# An antibody against an anti-sigma factor antagonist

An arginine stands out on this site, its long, charged side chain set among leucines and isoleucines on a mostly helical surface. It belongs to our target, an anti-sigma factor antagonist from Phycisphaerae.

Target sequence: MSELRTSTEMVPSARVEGDALVLSVRGEIDLHNSPELRTEVLDLLNKQSPKRLILNLGQVPYMDSSAIAVLVESLQKVRKSGGRVLLTDLQPRVKSLLEIARLGSIFVICKDEAEALTK

Starting antibody Fv: VH: EVQLVESGGGLVQPGGSLRLSCAASGFTFSDYEMNWVRQAPGKGLEWVSYISDSGGEIYYADSVKGRFTISRDNAKNSLYLQMNSLRAEDTAVYYCAREMNLLKELPELTAMDYWGQGTLVTVSS VL: DIVMTQSPLSLPVTPGEPASISCRSSQSLKNRHFINLLDWYLQKPGQSPQLLIYLVSIRASGVPDRFSGSGSGTDFTLKISRVEAEDVGVYYCMQKAEGYTFGQGTRLEIK

Predicted starting complex, target first:
């Protein structure tokens, strides 16, 4: 397990655990701040080339379509190395968004990081 | 399960008209965007036309613009293609295809996830 | 207008061996959100086309995991890790960044 430095308050922590890159994300994510999230996530993906990108969304109370677009871009990026995107600790509004949209089938949804690390 | 059945194909002379139908079942037709895609004999696939779920947005390939009209009747679960001023190069199997959208706010995140069996249109003297 | 070019156009493969199909676009397929807008379709002999992979890398329902897609910008690849007899057919990529344009198709055959 290796702790990584992060450059934004939106990603308060990042670590490598085996072939997994594990990020904690914090705050409401919308059109105004999704570019900042995007830059941090893509920089870490480029450096680490993980098989699993695990995003802990436990401190994310809200996401809009711009936030979803960052997740889809991340999925296309991690697939270059044959990897997956796993989402954990979903709050009710974010969980509802994924259920109303047809997005629940393209991400791996886990209760917590421990479950994601067993995948 | 999901079914799309095209009909209305046949032999027609150049300059003639033909109306294709696509009957949908096994899903909520009014929730889905629809396309027509054609394939000339021995050739590849060519997109023809798109219609939104409500019918409010419509697009055509340049090759058919002004001659073909796409429409839908959500109460009858049916998609249509009216083809006028037909030319020999319009000879093809015509497929209707359902387009699934992952999220309405990102309208380009789509896929043509179910296709019909196709109906053959032959334009020949 | 976006031109889609596939290679090879004909791909004879021995069963059990891998296969790789290339699809190139004349311009980037990334949208305003940097998402690449490319799909793959398979048309088996005598059948209508079926969705195989969408948005570069997402397998359609029922598609075996021996199929994978990757790529970005103008260069995209479909891979089959072990070709089976049922994989015979014509593979089409399709861009959806500006209208819809199919590649010419790649005919996969058992040799």
């Amino acid at each position: 397990m290796s702790e990584l430095r992060t450059s934004t308050e939106m990603v308060p922590s990042a670590r490598v655990e085996g072939d997994a890159l594990v990020l904690s994300v914090r705050g409401e994510i919308d059109l105004h701040n999704s570019p900042e999230l995007r830059t941090e996530v893509l920089d870490l993906l480029n450096k680490q080339s993980p098989k699993r990108l695990i995003l802990n969304l436990g401190q994310v109370p809200y996401m809009d379509s711009s936030a979803i677009a960052v997740l889809v871009e991340s999925l296309q990026k991690v697939r270059k190395s044959g990897g997956r995107v796993l989402l954990t600790d979903l709050q009710p509004r974010v969980k509802s968004l994924l259920e109303i949209a047809r997005l629940g089938s393209i991400f791996v949804i886990c209760k917590d990081e421990a479950e994601a690390l067993t995948k | 399960e999901v079914q799309l059945v095209e009909s209305g194909g046949g032999l027609v002379q150049p300059g003639g008209s033909l109306r294709l139908s696509c009957a949908a079942s096994g899903f909520t037709f009014s929730d889905y965007e629809m396309n027509w895609v054609r394939q000339a004999p021995g050739k590849g696939l060519e997109w023809v036309s798109y219609i939104s779920d409500s019918g409010g947005e419509i697009y055509y390939a340049d090759s058919v613009k002004g001659r073909f009209t796409i429409s839908r009747d959500n109460a009858k679960n049916s998609l249509y293609l009216q083809m006028n001023s037909l030319r020999a190069e319009d000879t093809a199997v015509y497929y209707c295809a359902r387009e699934m959208n992952l999220l309405k706010e990102l309208p380009e995140l789509t896929a043509m996830d179910y296709w019909g069996q196709g109906t053959l249109v032959t334009v020949s003297s | 207008d976006i031109v889609m070019t596939q290679s090879p156009l004909s791909l004879p493969v021995t069963p059990g061996e891998p296969a790789s199909i290339s699809c190139r676009s004349s311009q980037s397929l990334k949208n305003r959100h940097f998402i690449n807008l490319l799909d793959w379709y398979l048309q088996k002999p005598g059948q209508s086309p079926q969705l195989l992979i969408y948005l570069v890398s997402i397998r359609a329902s029922g598609v075996p995991d021996r199929f994978s897609g990757s790529g970005s910008g103008t260069d995209f690849t479909l891979k089959i890790s072990r070709v089976e007899a049922e994989d015979v057919g014509v593979y089409y990529c399709m861009q959806k960044a500006e209208g819809y344009t199919f590649g010419q198709g790649t005919r996969l055959e058992i040799k």

HC and LC mark the antibody's heavy and light chains, each numbered sequentially, and our arginine is target R102. Nothing here is measured in a lab: structures are computed, and each effect is judged from how a model rates the interface. We compare every mutant with the parent sequence, the best design so far.

## The heavy-chain loops

We begin with HC E105D, where the glutamate rests against target S65. The mutant is a poorer predicted binder. Aspartate keeps the charge but only grazes the serine, probably because it is one carbon shorter.

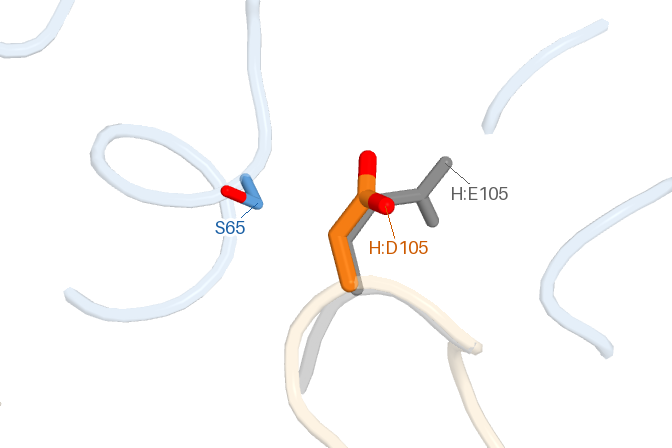
HC E105D beside target S65, with the old side chain gray, the new one orange and the target blue. Each close-up shows one of several predicted models, with close polar atoms joined by dashes; the discussion ignores those that don't recur across predictions.

Next is HC Y32A+L103F. The tyrosine hydrogen-bonds to and leans on target R102, while the leucine touches target S65, I68 and A101. This pair scores below the parent sequence. Phenylalanine reaches further, to target L97 and L103, but alanine makes no lasting contact, and HC N101 and L102 each lose an interaction with the arginine. A looser hold on R102 may be the cost, though we cannot separate the mutations.

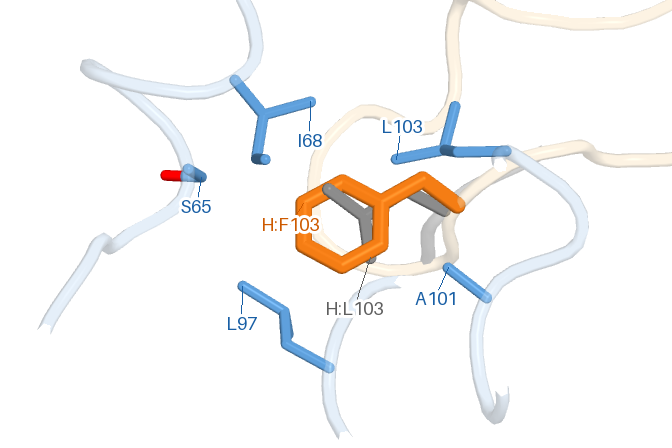
HC L103F with target S65, I68, L97, A101 and L103.

HC L106R replaces a leucine lying against target S65 and A69. Predicted binding is greatly reduced, and the model cannot place the antibody reliably. A long, charged side chain plausibly fits badly against these small, neutral residues.

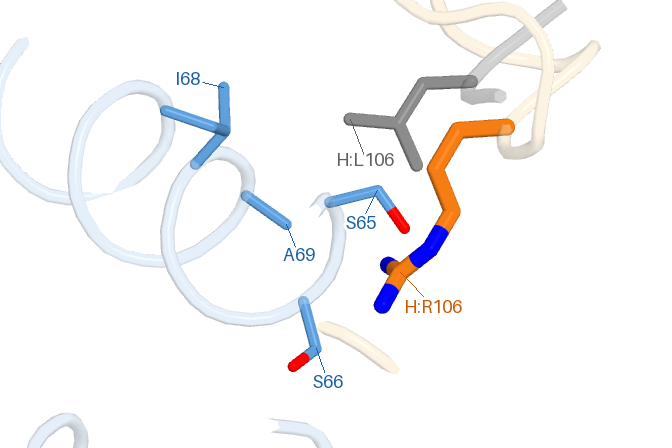
HC L106R with target S65, S66, I68 and A69.

Now consider HC N101R+L103F+LC I35P. The asparagine's backbone hydrogen-bonds to target R102, the leucine touches target S65, I68 and A101, and the isoleucine covers target A69, V72 and E73. The mutant badly underperforms in silico, leaving no trustworthy pose. Repulsion between arginines or a proline-distorted loop could each be responsible.

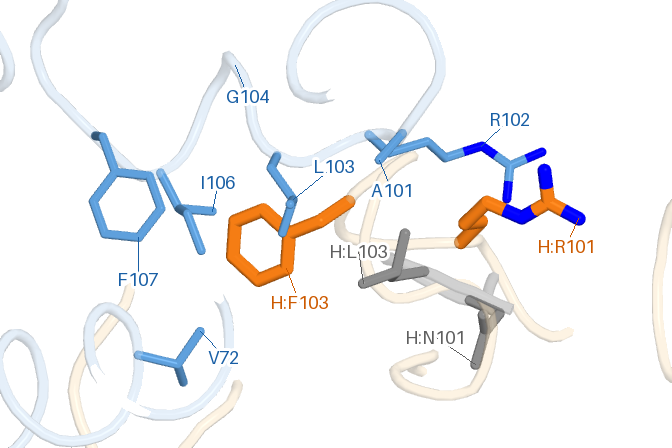
HC L103F+N101R overlaid on the parent pose, with target V72, A101, R102, L103, I106 and neighbors.

HC E33N removes a charge from a residue with no stable target contact. The modelled interaction gets stronger, and this becomes the parent sequence. Asparagine makes no stable contact either, but HC L106 now reaches target I68, and HC L109 meets target V72. The effect looks indirect, perhaps a resettling of CDR-H3.

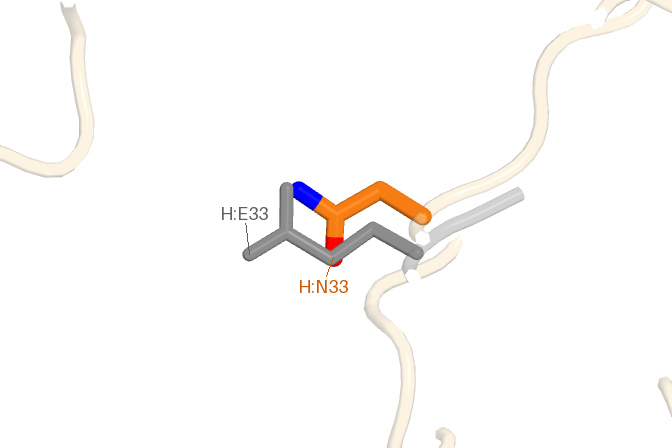
HC E33N, with no target residue near enough to draw.

## Where both chains meet the helix

LC V56Q changes a valine that only brushes target Q76. It scores far below the parent sequence, with no dependable pose. So light a contact does little to explain the drop.

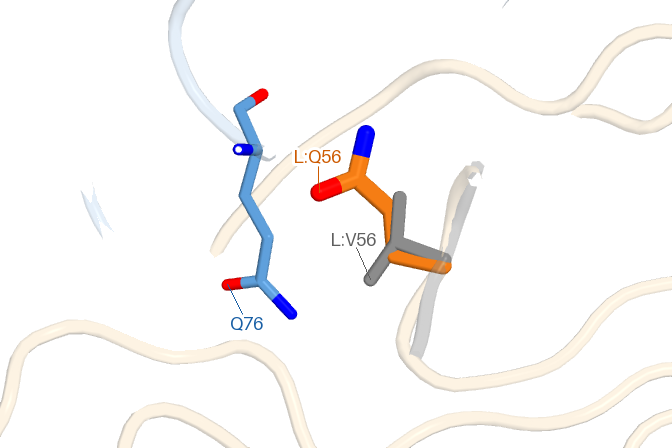
LC V56Q overlaid on the parent pose, beside target Q76.

In HC L109I+LC F34M, the leucine sits on target V72 and the phenylalanine lies against target R38 and E73. This is a much poorer predicted binder, and its placement is uncertain. Both mutations stay hydrophobic, so shape may matter, through either altered branching or the lost flat ring.

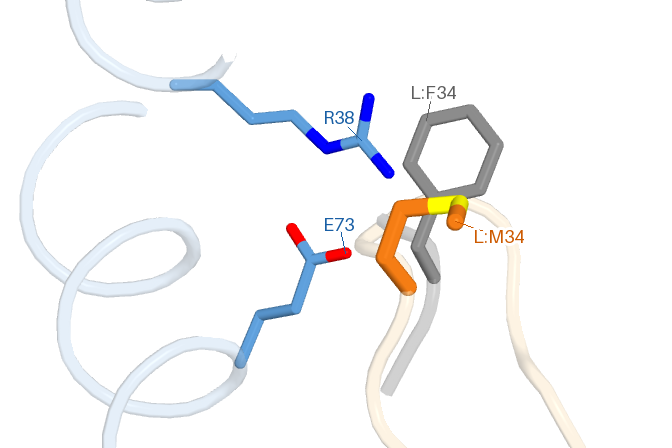
LC F34M overlaid on the parent pose, with target R38 and E73.

## CDR-H3 and its hydrophobic patch

HC L103W enlarges a leucine that now touches target S65 and I68. Predicted binding is reduced. Tryptophan adds target D64, L97 and A101, yet HC N101 loses its backbone hydrogen bond to target R102, and LC I35 leaves target E73. In this loop context, the extra surface apparently fails to pay for the rearrangement.

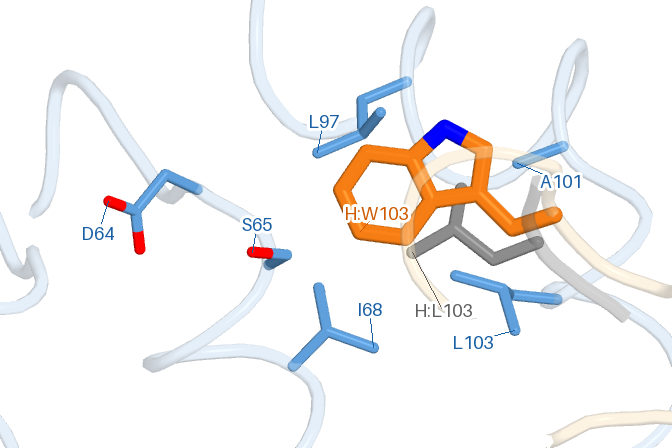
HC L103W with target D64, S65, I68, L97, A101 and L103.

What about HC M100F+L103W? The methionine skims target R102, and the leucine again starts on target S65 and I68. The pair outperforms the parent sequence in silico, and we carry both forward. Phenylalanine settles against the arginine, while tryptophan makes the contacts we just saw and also reaches target L103. HC N101 again loses its hydrogen bond, HC Y32 stops packing against the arginine, and LC F34 leaves target E73.

Only M100F distinguishes this from the previous mutant, so it makes the difference when tryptophan is present, possibly because an aromatic face suits arginine's flat, charged end. We have not seen it alone.

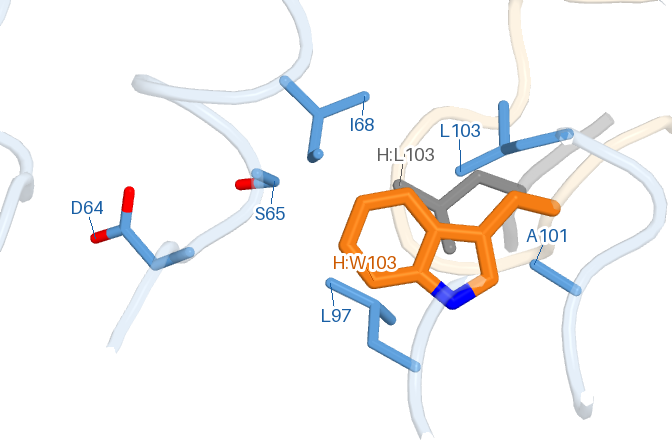
HC L103W in the double mutant, with target D64, S65, I68, L97, A101 and L103.

HC L109W puts tryptophan in place of the leucine on target V72. The modelled interaction gets much weaker, and no convincing pose emerges. Here there may simply be too little room.

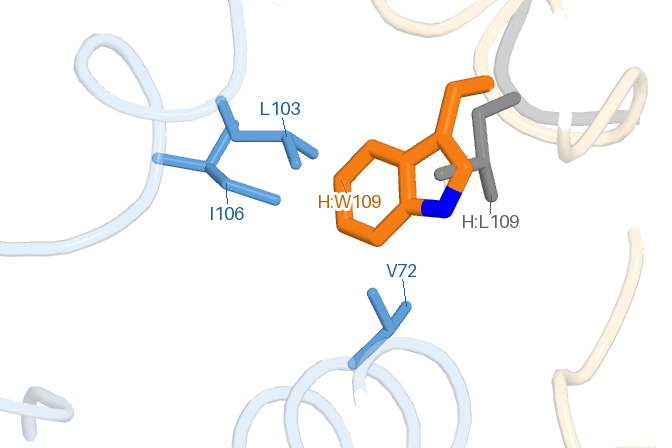
HC L109W overlaid on the parent pose, with target V72, L103 and I106.

## The light-chain loops and their neighbors

LC L55T alters a residue whose backbone hydrogen-bonds to target Q76. The mutant underperforms in silico. That bond survives, but contacts shift elsewhere: HC N101 regains its bond to target R102, HC L109 reaches target I106, and LC F34 returns to target E73. Meanwhile, HC L102 loses its backbone bond to the arginine, and HC L106 leaves target S65. The leucine may help position the surrounding loops.

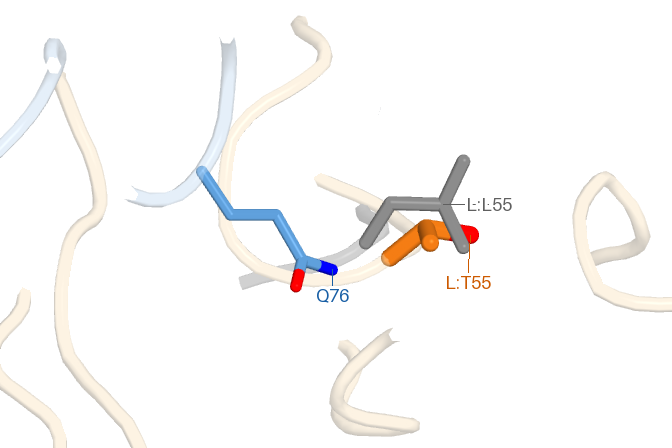
LC L55T beside target Q76.

Take HC F100W+LC I35G+N36G. The phenylalanine rests on target R102, the isoleucine covers target A69 and V72, and the asparagine hydrogen-bonds to target Q76 through backbone and side chain. Predicted binding is sharply reduced, without a credible pose. Adjacent glycines strip away side chains and probably loosen CDR-L1, though the larger ring could contribute.

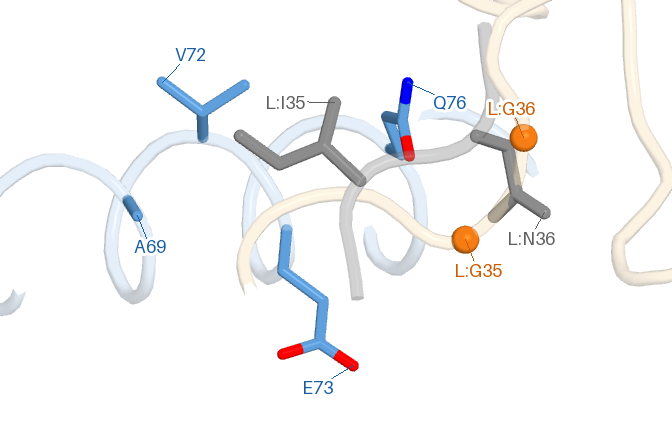
LC I35G+N36G overlaid on the parent pose, with target A69, V72, E73 and Q76.

Then comes HC L102I+LC Y54D+R59L. The leucine pairs backbones with target R102 and touches both it and target I106. The framework tyrosine grazes target S105 and I106, and the antibody's arginine lies near the like-charged target R79. This mutant scores far below the parent sequence and cannot be placed with confidence. Any relief of repulsion may be outweighed by altered branching or a new charge beside hydrophobic surface.

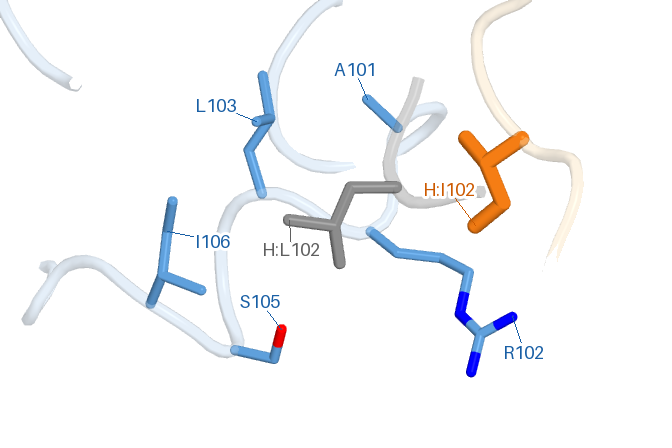
HC L102I overlaid on the parent pose, with target A101, R102, L103, S105 and I106.

In LC H33Q+V56Q+I58L, the histidine touches target S66 and A69, the valine now rests on target Q76, and the isoleucine contacts target L75 and I106. The result is a better predicted binder, and we keep all three. Q33 retains only A69, Q56 and L58 preserve their predecessors' contacts, and LC F34 regains target E73. A subtly better fit is possible, but no single mutation can take credit. Notice that V56Q fared very poorly alone on an earlier parent sequence, so context seems to matter.

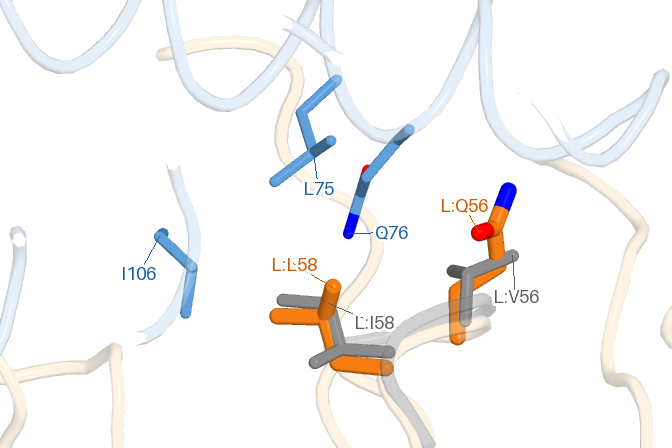
LC I58L+V56Q with target L75, Q76 and I106.

## The whole interface

The best design carries HC E33N+M100F+L103W and LC H33Q+V56Q+I58L. It is a far better predicted binder than the start, with a confidently modelled interface.

Its sequence: VH: EVQLVESGGGLVQPGGSLRLSCAASGFTFSDYNMNWVRQAPGKGLEWVSYISDSGGEIYYADSVKGRFTISRDNAKNSLYLQMNSLRAEDTAVYYCAREFNLWKELPELTAMDYWGQGTLVTVSS VL: DIVMTQSPLSLPVTPGEPASISCRSSQSLKNRQFINLLDWYLQKPGQSPQLLIYLQSLRASGVPDRFSGSGSGTDFTLKISRVEAEDVGVYYCMQKAEGYTFGQGTRLEIK

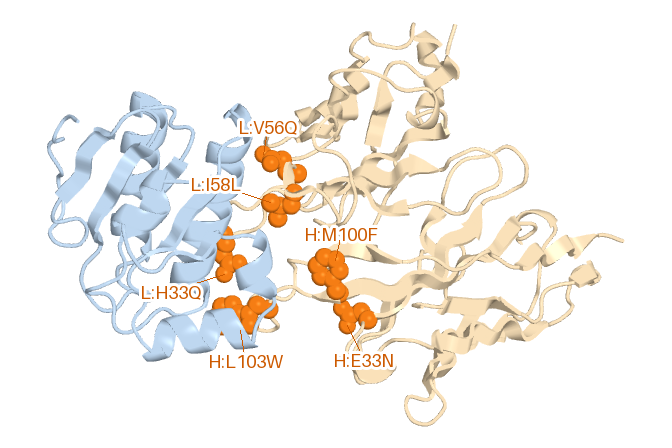
The final complex, with the target pale blue, the antibody pale orange and mutated side chains as orange spheres.

So what does this target want? The predictions favor surrounding target R102 with aromatics, HC Y32 and F100, plus a backbone hydrogen bond from HC L102. With F100 present, they accommodate HC W103 across target I68, L97, A101 and L103. They favor leucines at HC 106 and 109 and hydrophobic LC I35 along target A69 and V72, with LC F34 against target R38 and E73. Target Q76 takes hydrogen bonds from LC N36 and the LC L55 backbone, target R79 takes one from the LC S57 backbone, and LC L58 covers target L75 and I106.

The predictions argue against arginine at HC 106, tryptophan at HC 109, and the shorter HC D105 or LC T55. They favor neutral asparagine over glutamate at HC 33. More tentatively, avoid glycine or proline at LC 35, and judge HC W103 and LC Q56 together with the mutations that accompany them.